A protein surface that mixes exposed nonpolar groups with scattered charges poses a chemical problem: a binder must cover the greasy parts closely while leaving each charge either a partner or access to water. Here that surface belongs to a DUF2190 domain-containing protein from Mycobacteriales, and it is built mostly from loops and strands.

The target sequence is: MAAVTQVTQGGPKSFIPAEVILGGQLVEARTGGRVGVATADSVKVLGVALTDGQSPETAQGGTTVDAIGRPIINAMPIPTVVSVAYAGTETKVTYSAAATFGDKLVSTGSGKVGPAPVDATAAEIVGICTQPQGVAANAVGLIRIA

The starting design, a helical minibinder of 73 residues, is: MTPLERRGFNYLMRNFPEYREDFEKIAREEGGEVSDEEIFELYLEWRRARFGEDSMSFNDMAEMWLEAEAANQ

The structures and binding changes that follow all come from computation, not from the lab. Every replacement is in the binder, and each new design is made from, and compared with, the best design so far.

Q: Does changing tryptophan 65 to aspartate cost affinity for the target?

A: Yes, a great deal of predicted affinity is lost. In the binder's fourth helix, Trp65 lies against target Leu50 and Thr51 and hydrogen-bonds to the Leu50 backbone. With aspartate, no reliable bound arrangement emerges. A small carboxylate offers neither the broad ring nor its hydrogen-bond donor, which probably explains the loss. Tryptophan stays.

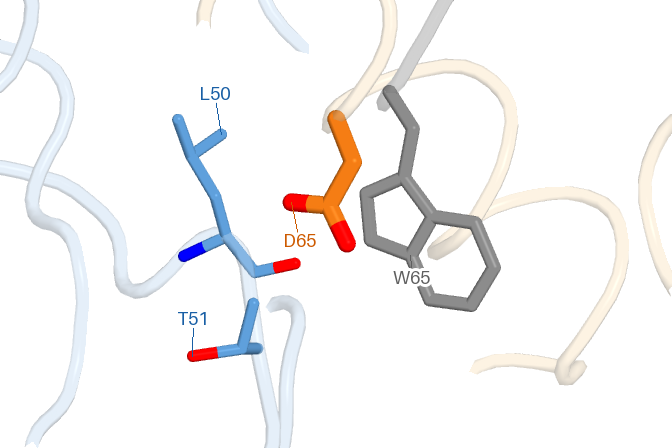
Tryptophan 65 to aspartate beside target Leu50 and Thr51, with the old side chain gray, the new one orange and target residues blue. Each close-up shows one of several predicted models, with close polar atoms joined by dashes; the text follows the consensus of the predictions, so the two can differ.

Q: Is the design with glutamate 67 to aspartate predicted to be the better binder?

A: No, it is predicted to be comparable. Binder Glu67, in the fourth helix, only grazes target Glu90, and the shorter aspartate makes no lasting contact. There seems little to lose here, and the replacement is not kept.

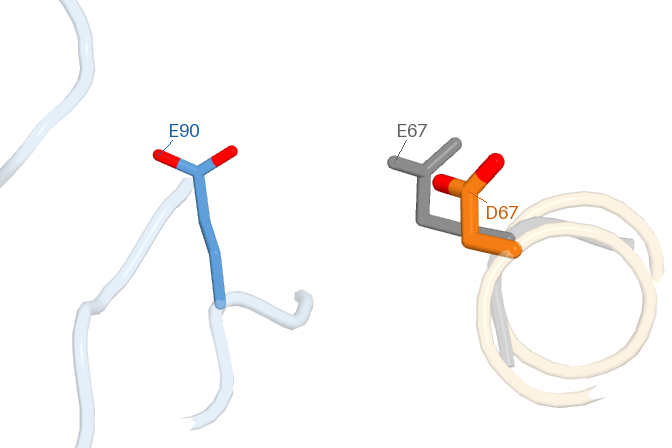
Glutamate 67 to aspartate, near target Glu90.

Q: Could alanine 49 to asparagine, aspartate 60 to asparagine and methionine 64 to threonine together weaken the interaction?

A: Yes, they are predicted to weaken it greatly. Binder Ala49 has no stable target contact, but in the fourth helix Asp60 forms a salt bridge with target Lys92 and touches Val140, while Met64 rests against target Gly24, Leu50 and Lys92. The new design cannot be placed with confidence and is dropped. Losing the charge or the long nonpolar chain could each be responsible.

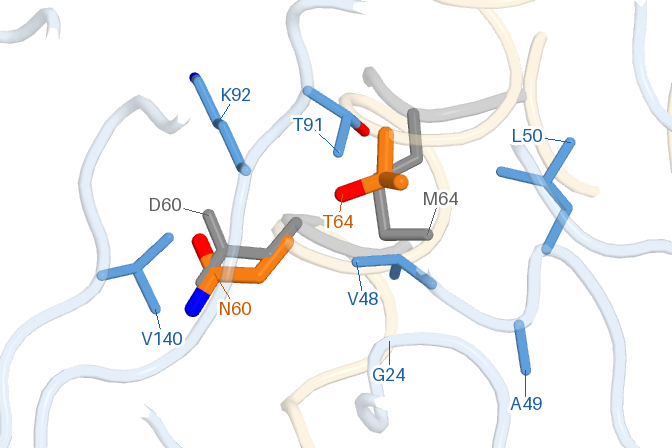
Methionine 64 to threonine and aspartate 60 to asparagine, with target Gly24, Leu50, Lys92 and Val140.

Q: With proline 3 to glutamate, glutamate 5 to glutamine and glutamate 30 to asparagine, which way does binding move, if at all?

A: Upward: predicted binding improves. These positions, in the first and second helices, make no steady contact with the target before or after. Binder Phe23 gains a contact with target Pro77, but the contacts do not reveal why, or which replacement matters. All three are carried forward.

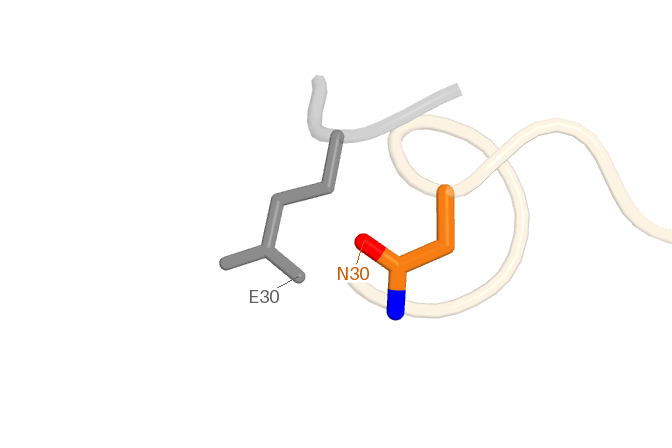
Glutamate 30 to asparagine, with no target residue close enough to draw.

Q: Does glutamate 63 to arginine weaken or strengthen the binder's grip?

A: It weakens the predicted grip severely. Binder Glu63, in the fourth helix, lies against target Lys92 and forms a salt bridge with it. Arginine leaves no convincing complex, plausibly because an attraction between opposite charges becomes a repulsion between positive ones. Glutamate stays.

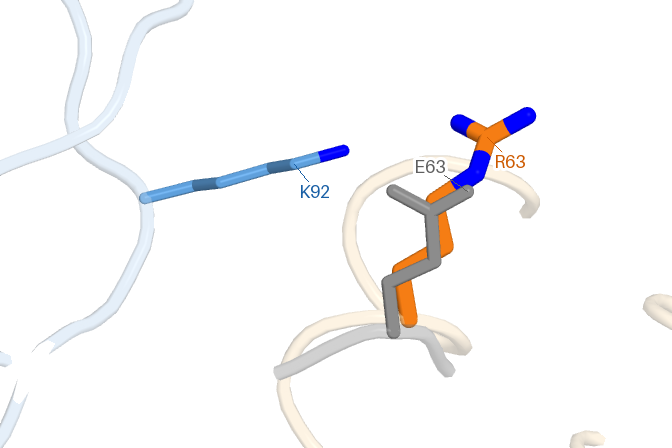
Glutamate 63 to arginine, beside target Lys92.

Q: Set aspartate 22 to serine against the best design so far: which binds more strongly?

A: The serine design is predicted to be stronger, and it is carried forward. In the second helix, binder Asp22 only brushes target Pro77, whereas serine settles against it, although binder Phe23 and Trp46 lose their contacts with that proline. A neutral side chain may sit more easily beside the nonpolar ring than a strongly hydrated carboxylate does.

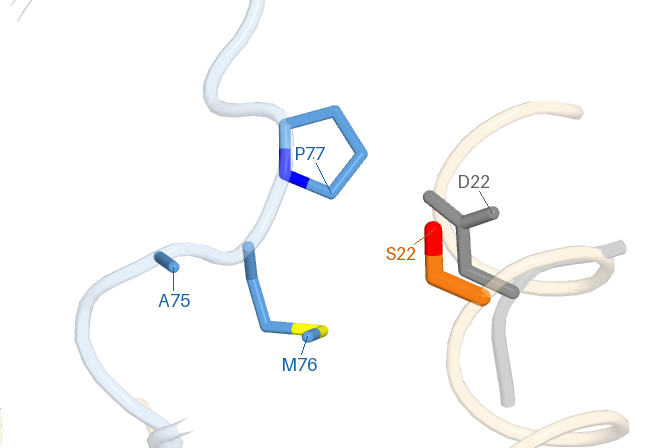
Aspartate 22 to serine, with target Ala75, Met76 and Pro77.

Q: Is affinity lost with phenylalanine 51 to tyrosine, methionine 61 to glutamine and methionine 64 to leucine?

A: Yes, predicted affinity falls steeply. Binder Phe51, in the third helix, contacts target Leu22, Asp52 and Ile78. Binder Met61 covers target Gly23, and binder Met64 meets target Gly24, Leu50 and Lys92. The altered design finds no dependable placement and is set aside. Added polarity or leucine's branched shape could spoil the fit, but their effects cannot be separated.

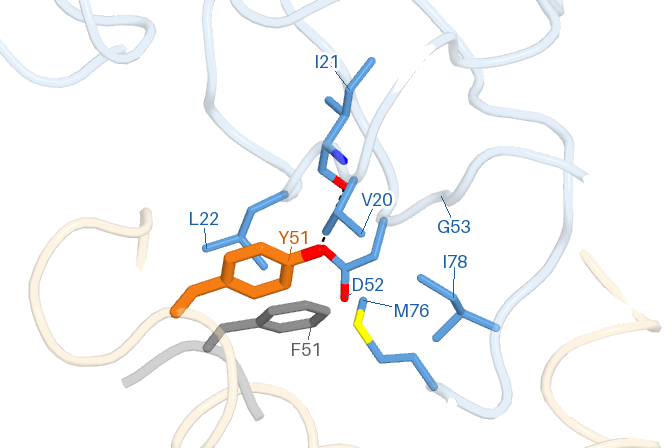
Phenylalanine 51 to tyrosine, among target Val20, Leu22, Asp52 and Ile78.

Q: Do serine 22 to alanine, phenylalanine 51 to tyrosine and methionine 61 to glutamine make a better binder?

A: No, it is predicted to be worse, and none is kept. Binder Ala22 touches target Met76 as well as Pro77, Tyr51 trades target Ile78 for Val20, and Gln61 still covers target Gly23. Polar groups on a largely nonpolar patch may be the cost. The loss is milder than in the previous design, hinting that binder Met64 matters, though position 22 also differs.

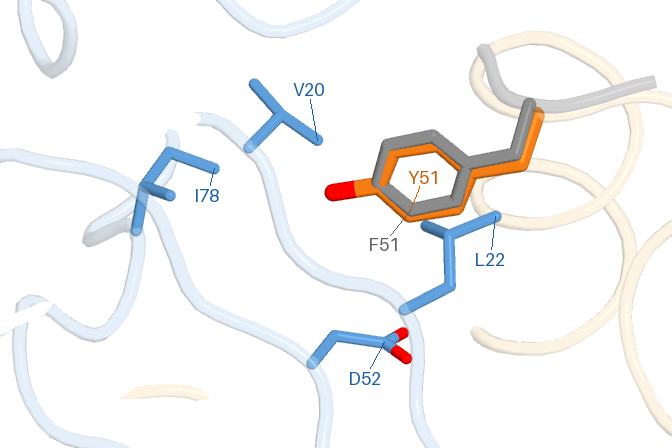
Phenylalanine 51 to tyrosine, with target Val20, Leu22, Asp52 and Ile78.

Q: Could leucine 42 to methionine, serine 55 to alanine and glutamate 67 to arginine weaken the interaction?

A: Unlikely; it is expected to stay similar. Binder position 42 still lacks a stable contact, and position 55 still just skims target Leu22. Binder Arg67 gains a salt bridge with target Glu90 and a contact with Leu142. A salt bridge at the rim may gain little over contact with water. The best design so far is unchanged.

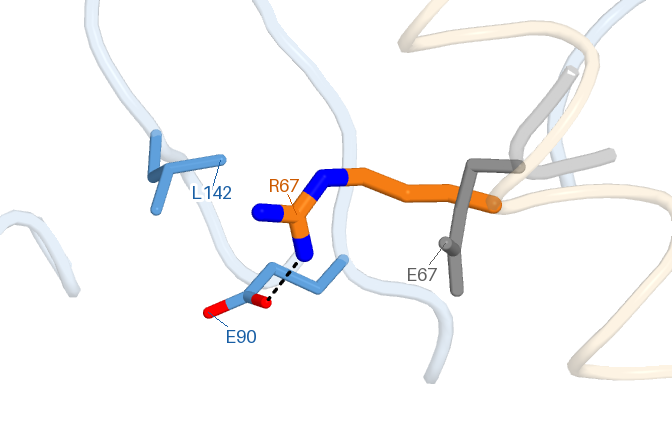
Glutamate 67 to arginine, with target Glu90 and Leu142.

Q: For methionine 64 to glutamate, what is the direction of any change in binding?

A: Downward: predicted binding deteriorates sharply. Methionine fits against target Gly24, Leu50 and Lys92, while glutamate yields no trustworthy complex. Although that lysine might seem to invite an acid, this spot apparently needs nonpolar packing, and stripping water from a carboxylate is costly. Methionine stays.

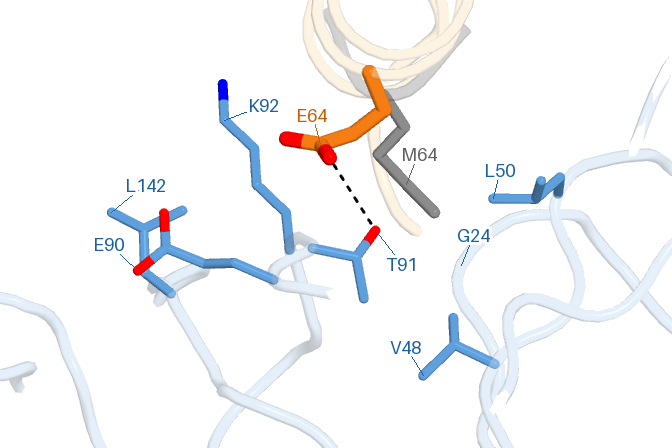
Methionine 64 to glutamate, among target Gly24, Val48, Leu50 and Lys92.

Q: Do phenylalanine 16 to aspartate, phenylalanine 23 to tyrosine and arginine 50 to proline loosen or tighten the grip?

A: Neither; the modelled grip is essentially unchanged. Binder loop residue 16 gives up packing with target Thr51 and Pro79, now only grazing Thr51. Residue 23 moves from target Met76 to Pro77, and residue 50 loses target Ile78. The whole binder shifts, so that its Glu18 reaches target Pro79 and Val81 and its Ser22 hydrogen-bonds to the backbone of target Pro77. Gains may offset losses, and the design is not kept.

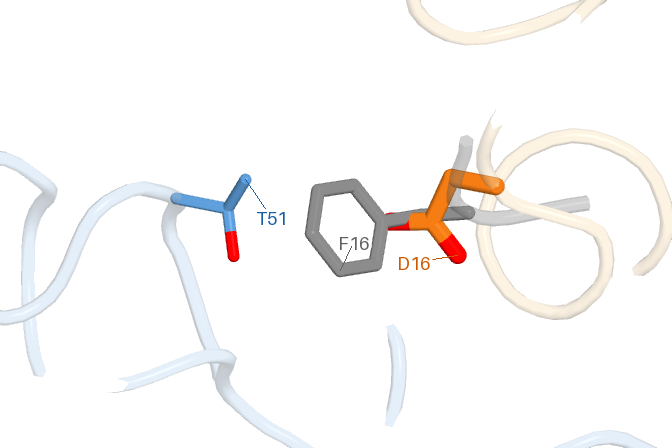
Phenylalanine 16 to aspartate near target Thr51, with the old binder laid onto the new pose.

Q: Which binds more strongly, the design with methionine 64 to arginine or the best design so far?

A: The best design so far, by a wide predicted margin. Methionine's packing with target Gly24, Leu50 and Lys92 gives way to a complex too uncertain to interpret. Both signs of charge now fare badly here, which supports a need for an uncharged side chain that fits closely.

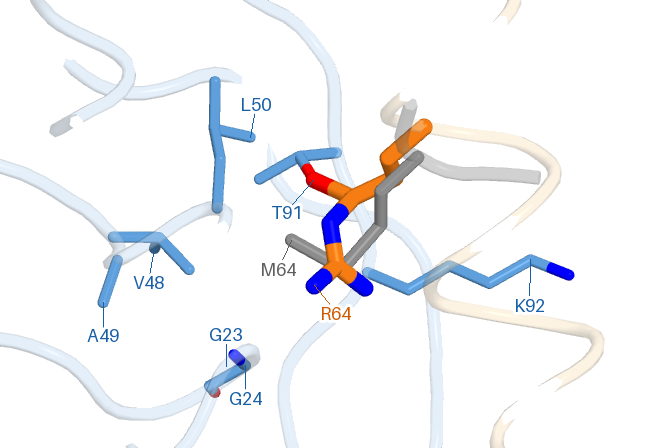
Methionine 64 to arginine, among target Gly24, Val48, Leu50 and Lys92.

Q: Does changing serine 22 to phenylalanine cost affinity?

A: No, it brings a large predicted gain and is carried forward. Where serine meets only target Pro77, the ring spans Ala75, Met76 and Pro77. Binder Tyr19 also gains target Ile78 and binder Tyr43 gains target Met76, while binder Trp46 and Arg50 release Ile78. A broad aromatic face seems well suited to covering this nonpolar loop.

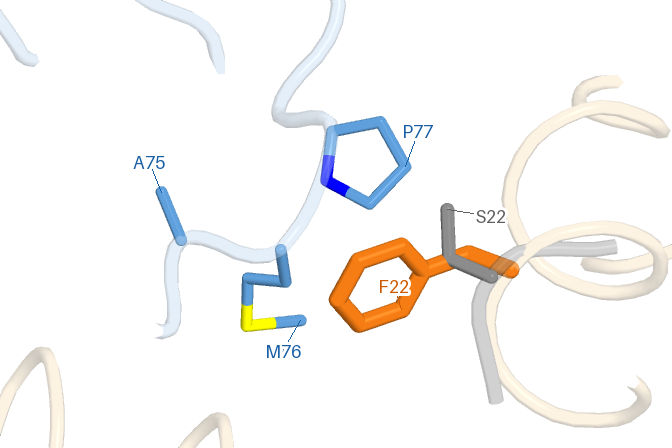
Serine 22 to phenylalanine, with target Ala75, Met76 and Pro77.

Q: Is the design with tyrosine 19 to leucine predicted to bind better?

A: No, it is predicted to be far worse. From the second helix, binder Tyr19 covers target Met76 through Pro79, but leucine reaches only Pro77. Binder Phe22, Phe23 and Tyr43 all lose target Met76, and new contacts from binder Trp46, including a hydrogen bond to the target Ala75 backbone, do not compensate. The tyrosine probably helps organize its neighbours around the loop, and it stays.

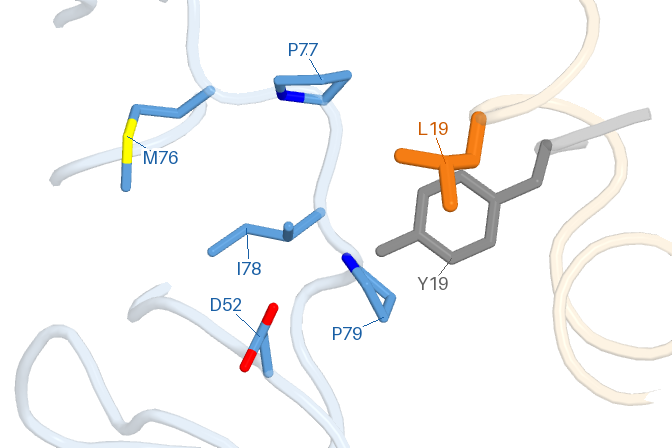
Tyrosine 19 to leucine, with target Asp52 and Met76 through Pro79.

Q: Could phenylalanine 22 to valine weaken the interaction?

A: Yes, it is expected to weaken it. Valine retains target Met76 and Pro77 but loses Ala75, and binder Tyr19 and Tyr43 also lose contacts with that loop. Being nonpolar is apparently not enough without the ring's reach, so phenylalanine stays.

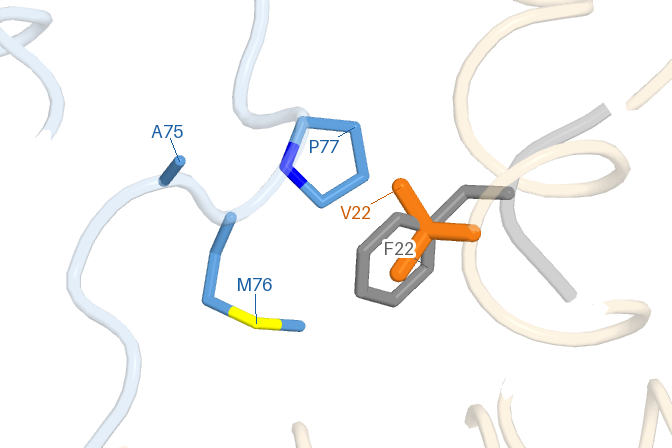
Phenylalanine 22 to valine, with target Ala75, Met76 and Pro77.

Q: With asparagine 72 to tyrosine, which way does binding move, if at all?

A: Downward: computed binding deteriorates. At the end of the fourth helix, binder Asn72 lightly brushes target Gly10, Gly11 and Pro12, while tyrosine presses against Gly11 and Pro12. The closer contact does not explain the loss, and the replacement is dropped.

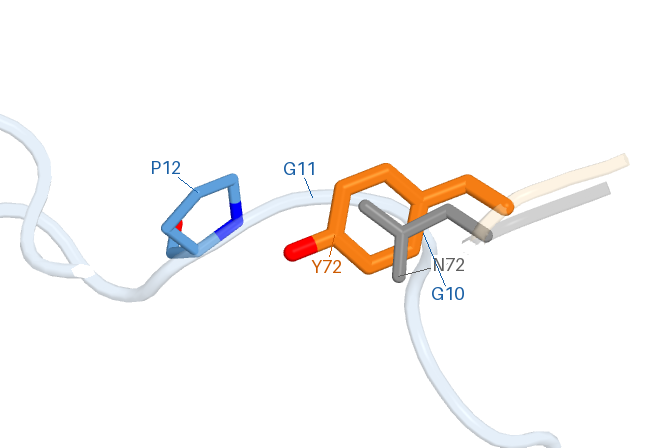
Asparagine 72 to tyrosine, beside target Gly10, Gly11 and Pro12.

Q: Do glutamate 18 to methionine, arginine 47 to lysine and arginine 50 to glutamate weaken or strengthen the grip?

A: They weaken the predicted grip greatly, and none is kept. Binder residue 18 still touches target Pro77. In the third helix, Lys47 preserves the salt bridge with target Asp52 but loses arginine's contact with Met76, and residue 50 remains marginal. Binder Phe22, Tyr43 and Phe51 lose target Ala75, Met76 and Asp52, respectively. Looser packing may be the cause, though no single replacement can be blamed.

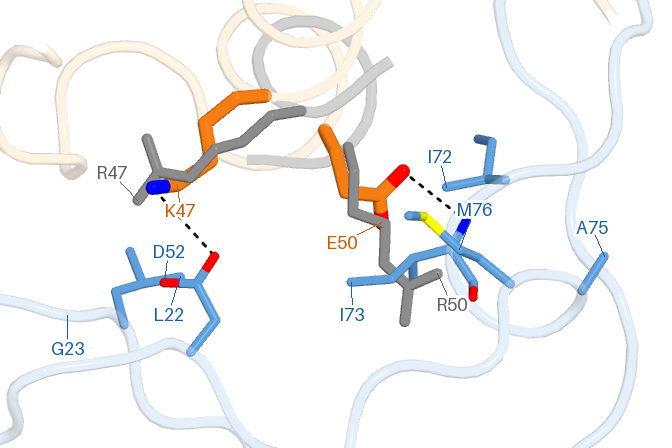
Arginine 50 to glutamate and arginine 47 to lysine, with target Asp52, Ile72, Ile73 and Met76.

Q: Set tyrosine 19 to alanine, phenylalanine 23 to tryptophan and aspartate 54 to arginine against the best design so far: which binds more strongly?

A: The best design so far is predicted to be much stronger, and it stands. Binder Ala19 scarcely reaches target Pro77, Trp23 contacts that proline instead of target Met76, and binder loop residue 54 has no stable contact either way. Losing the tyrosine ring is a plausible cause, given the result with leucine, but the other replacements may contribute.

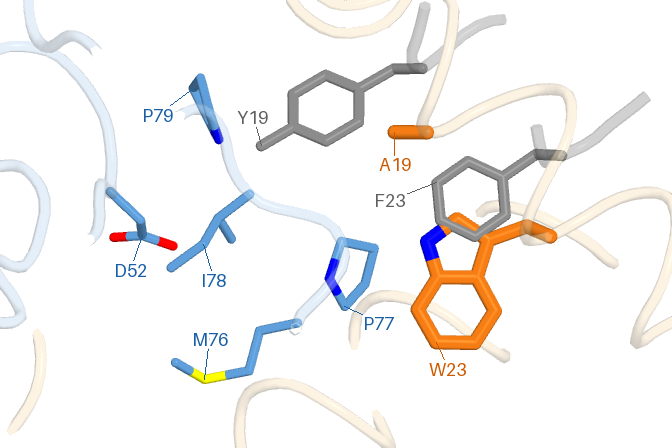
Tyrosine 19 to alanine and phenylalanine 23 to tryptophan, with target Asp52 and Met76 through Pro79.

Q: Is affinity lost with phenylalanine 22 to leucine?

A: Yes, the predicted loss is large. Leucine holds target Pro77 but loses Ala75 and Met76. Binder Tyr19 also loses target Ile78 and Pro79, and binder Tyr43 loses target Met76. Since leucine costs more than the smaller valine, shape seems to matter beyond size or greasiness. Phenylalanine stays.

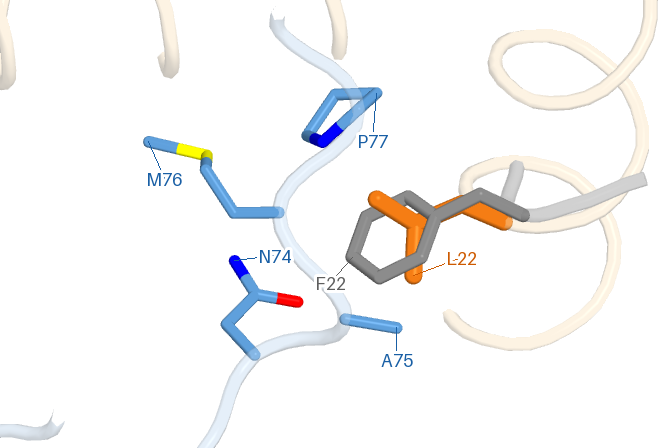
Phenylalanine 22 to leucine, with target Asn74, Ala75, Met76 and Pro77.

The best design overall combines proline 3 to glutamate, glutamate 5 to glutamine, glutamate 30 to asparagine and, by way of serine, aspartate 22 to phenylalanine. It is predicted to bind far better than the starting design, with a confidently modelled interface.

Its sequence is: MTELQRRGFNYLMRNFPEYREFFEKIARENGGEVSDEEIFELYLEWRRARFGEDSMSFNDMAEMWLEAEAANQ

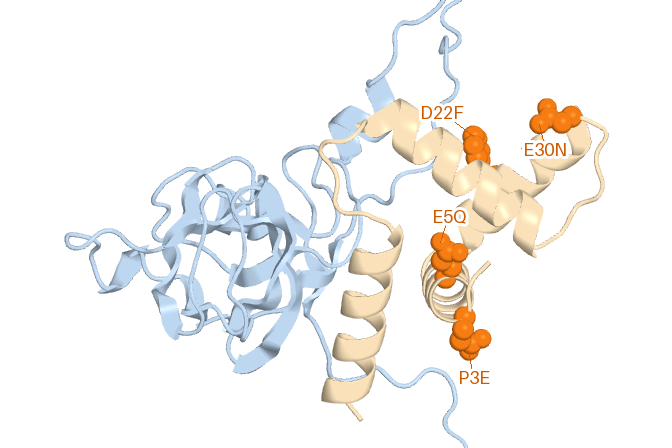
The whole final complex, with the target pale blue, the binder pale orange and the side chains that differ from the start as orange spheres.

What, then, does this target want? Over its nonpolar loop from Ala75 to Pro79, the predictions favor aromatic rings at binder positions 19 and 22, tyrosine and phenylalanine respectively, with binder Phe23, Tyr43 and Trp46 gathered around target Met76. Nearby, the favored design retains Arg47 to pair with target Asp52, Phe51 against target Val20 and Leu22, and Met61 over target Gly23, although none of these three is tested alone.

Along the binder's fourth helix, the predictions favor methionine at 64 and tryptophan at 65 against target Leu50, the tryptophan also supplying a backbone hydrogen bond. They favor negative charge facing target Lys92, clearly at binder position 63 and possibly at 60.

They argue against charge at binder position 64, aspartate at 65, a positive residue at 63, and aliphatic substitutes for the rings at 19 and 22. Extra contacts at the rim, from binder positions 67 and 72, bring no predicted benefit in these designs. The largest predicted gain comes from fitting a flat ring to the target's nonpolar loop.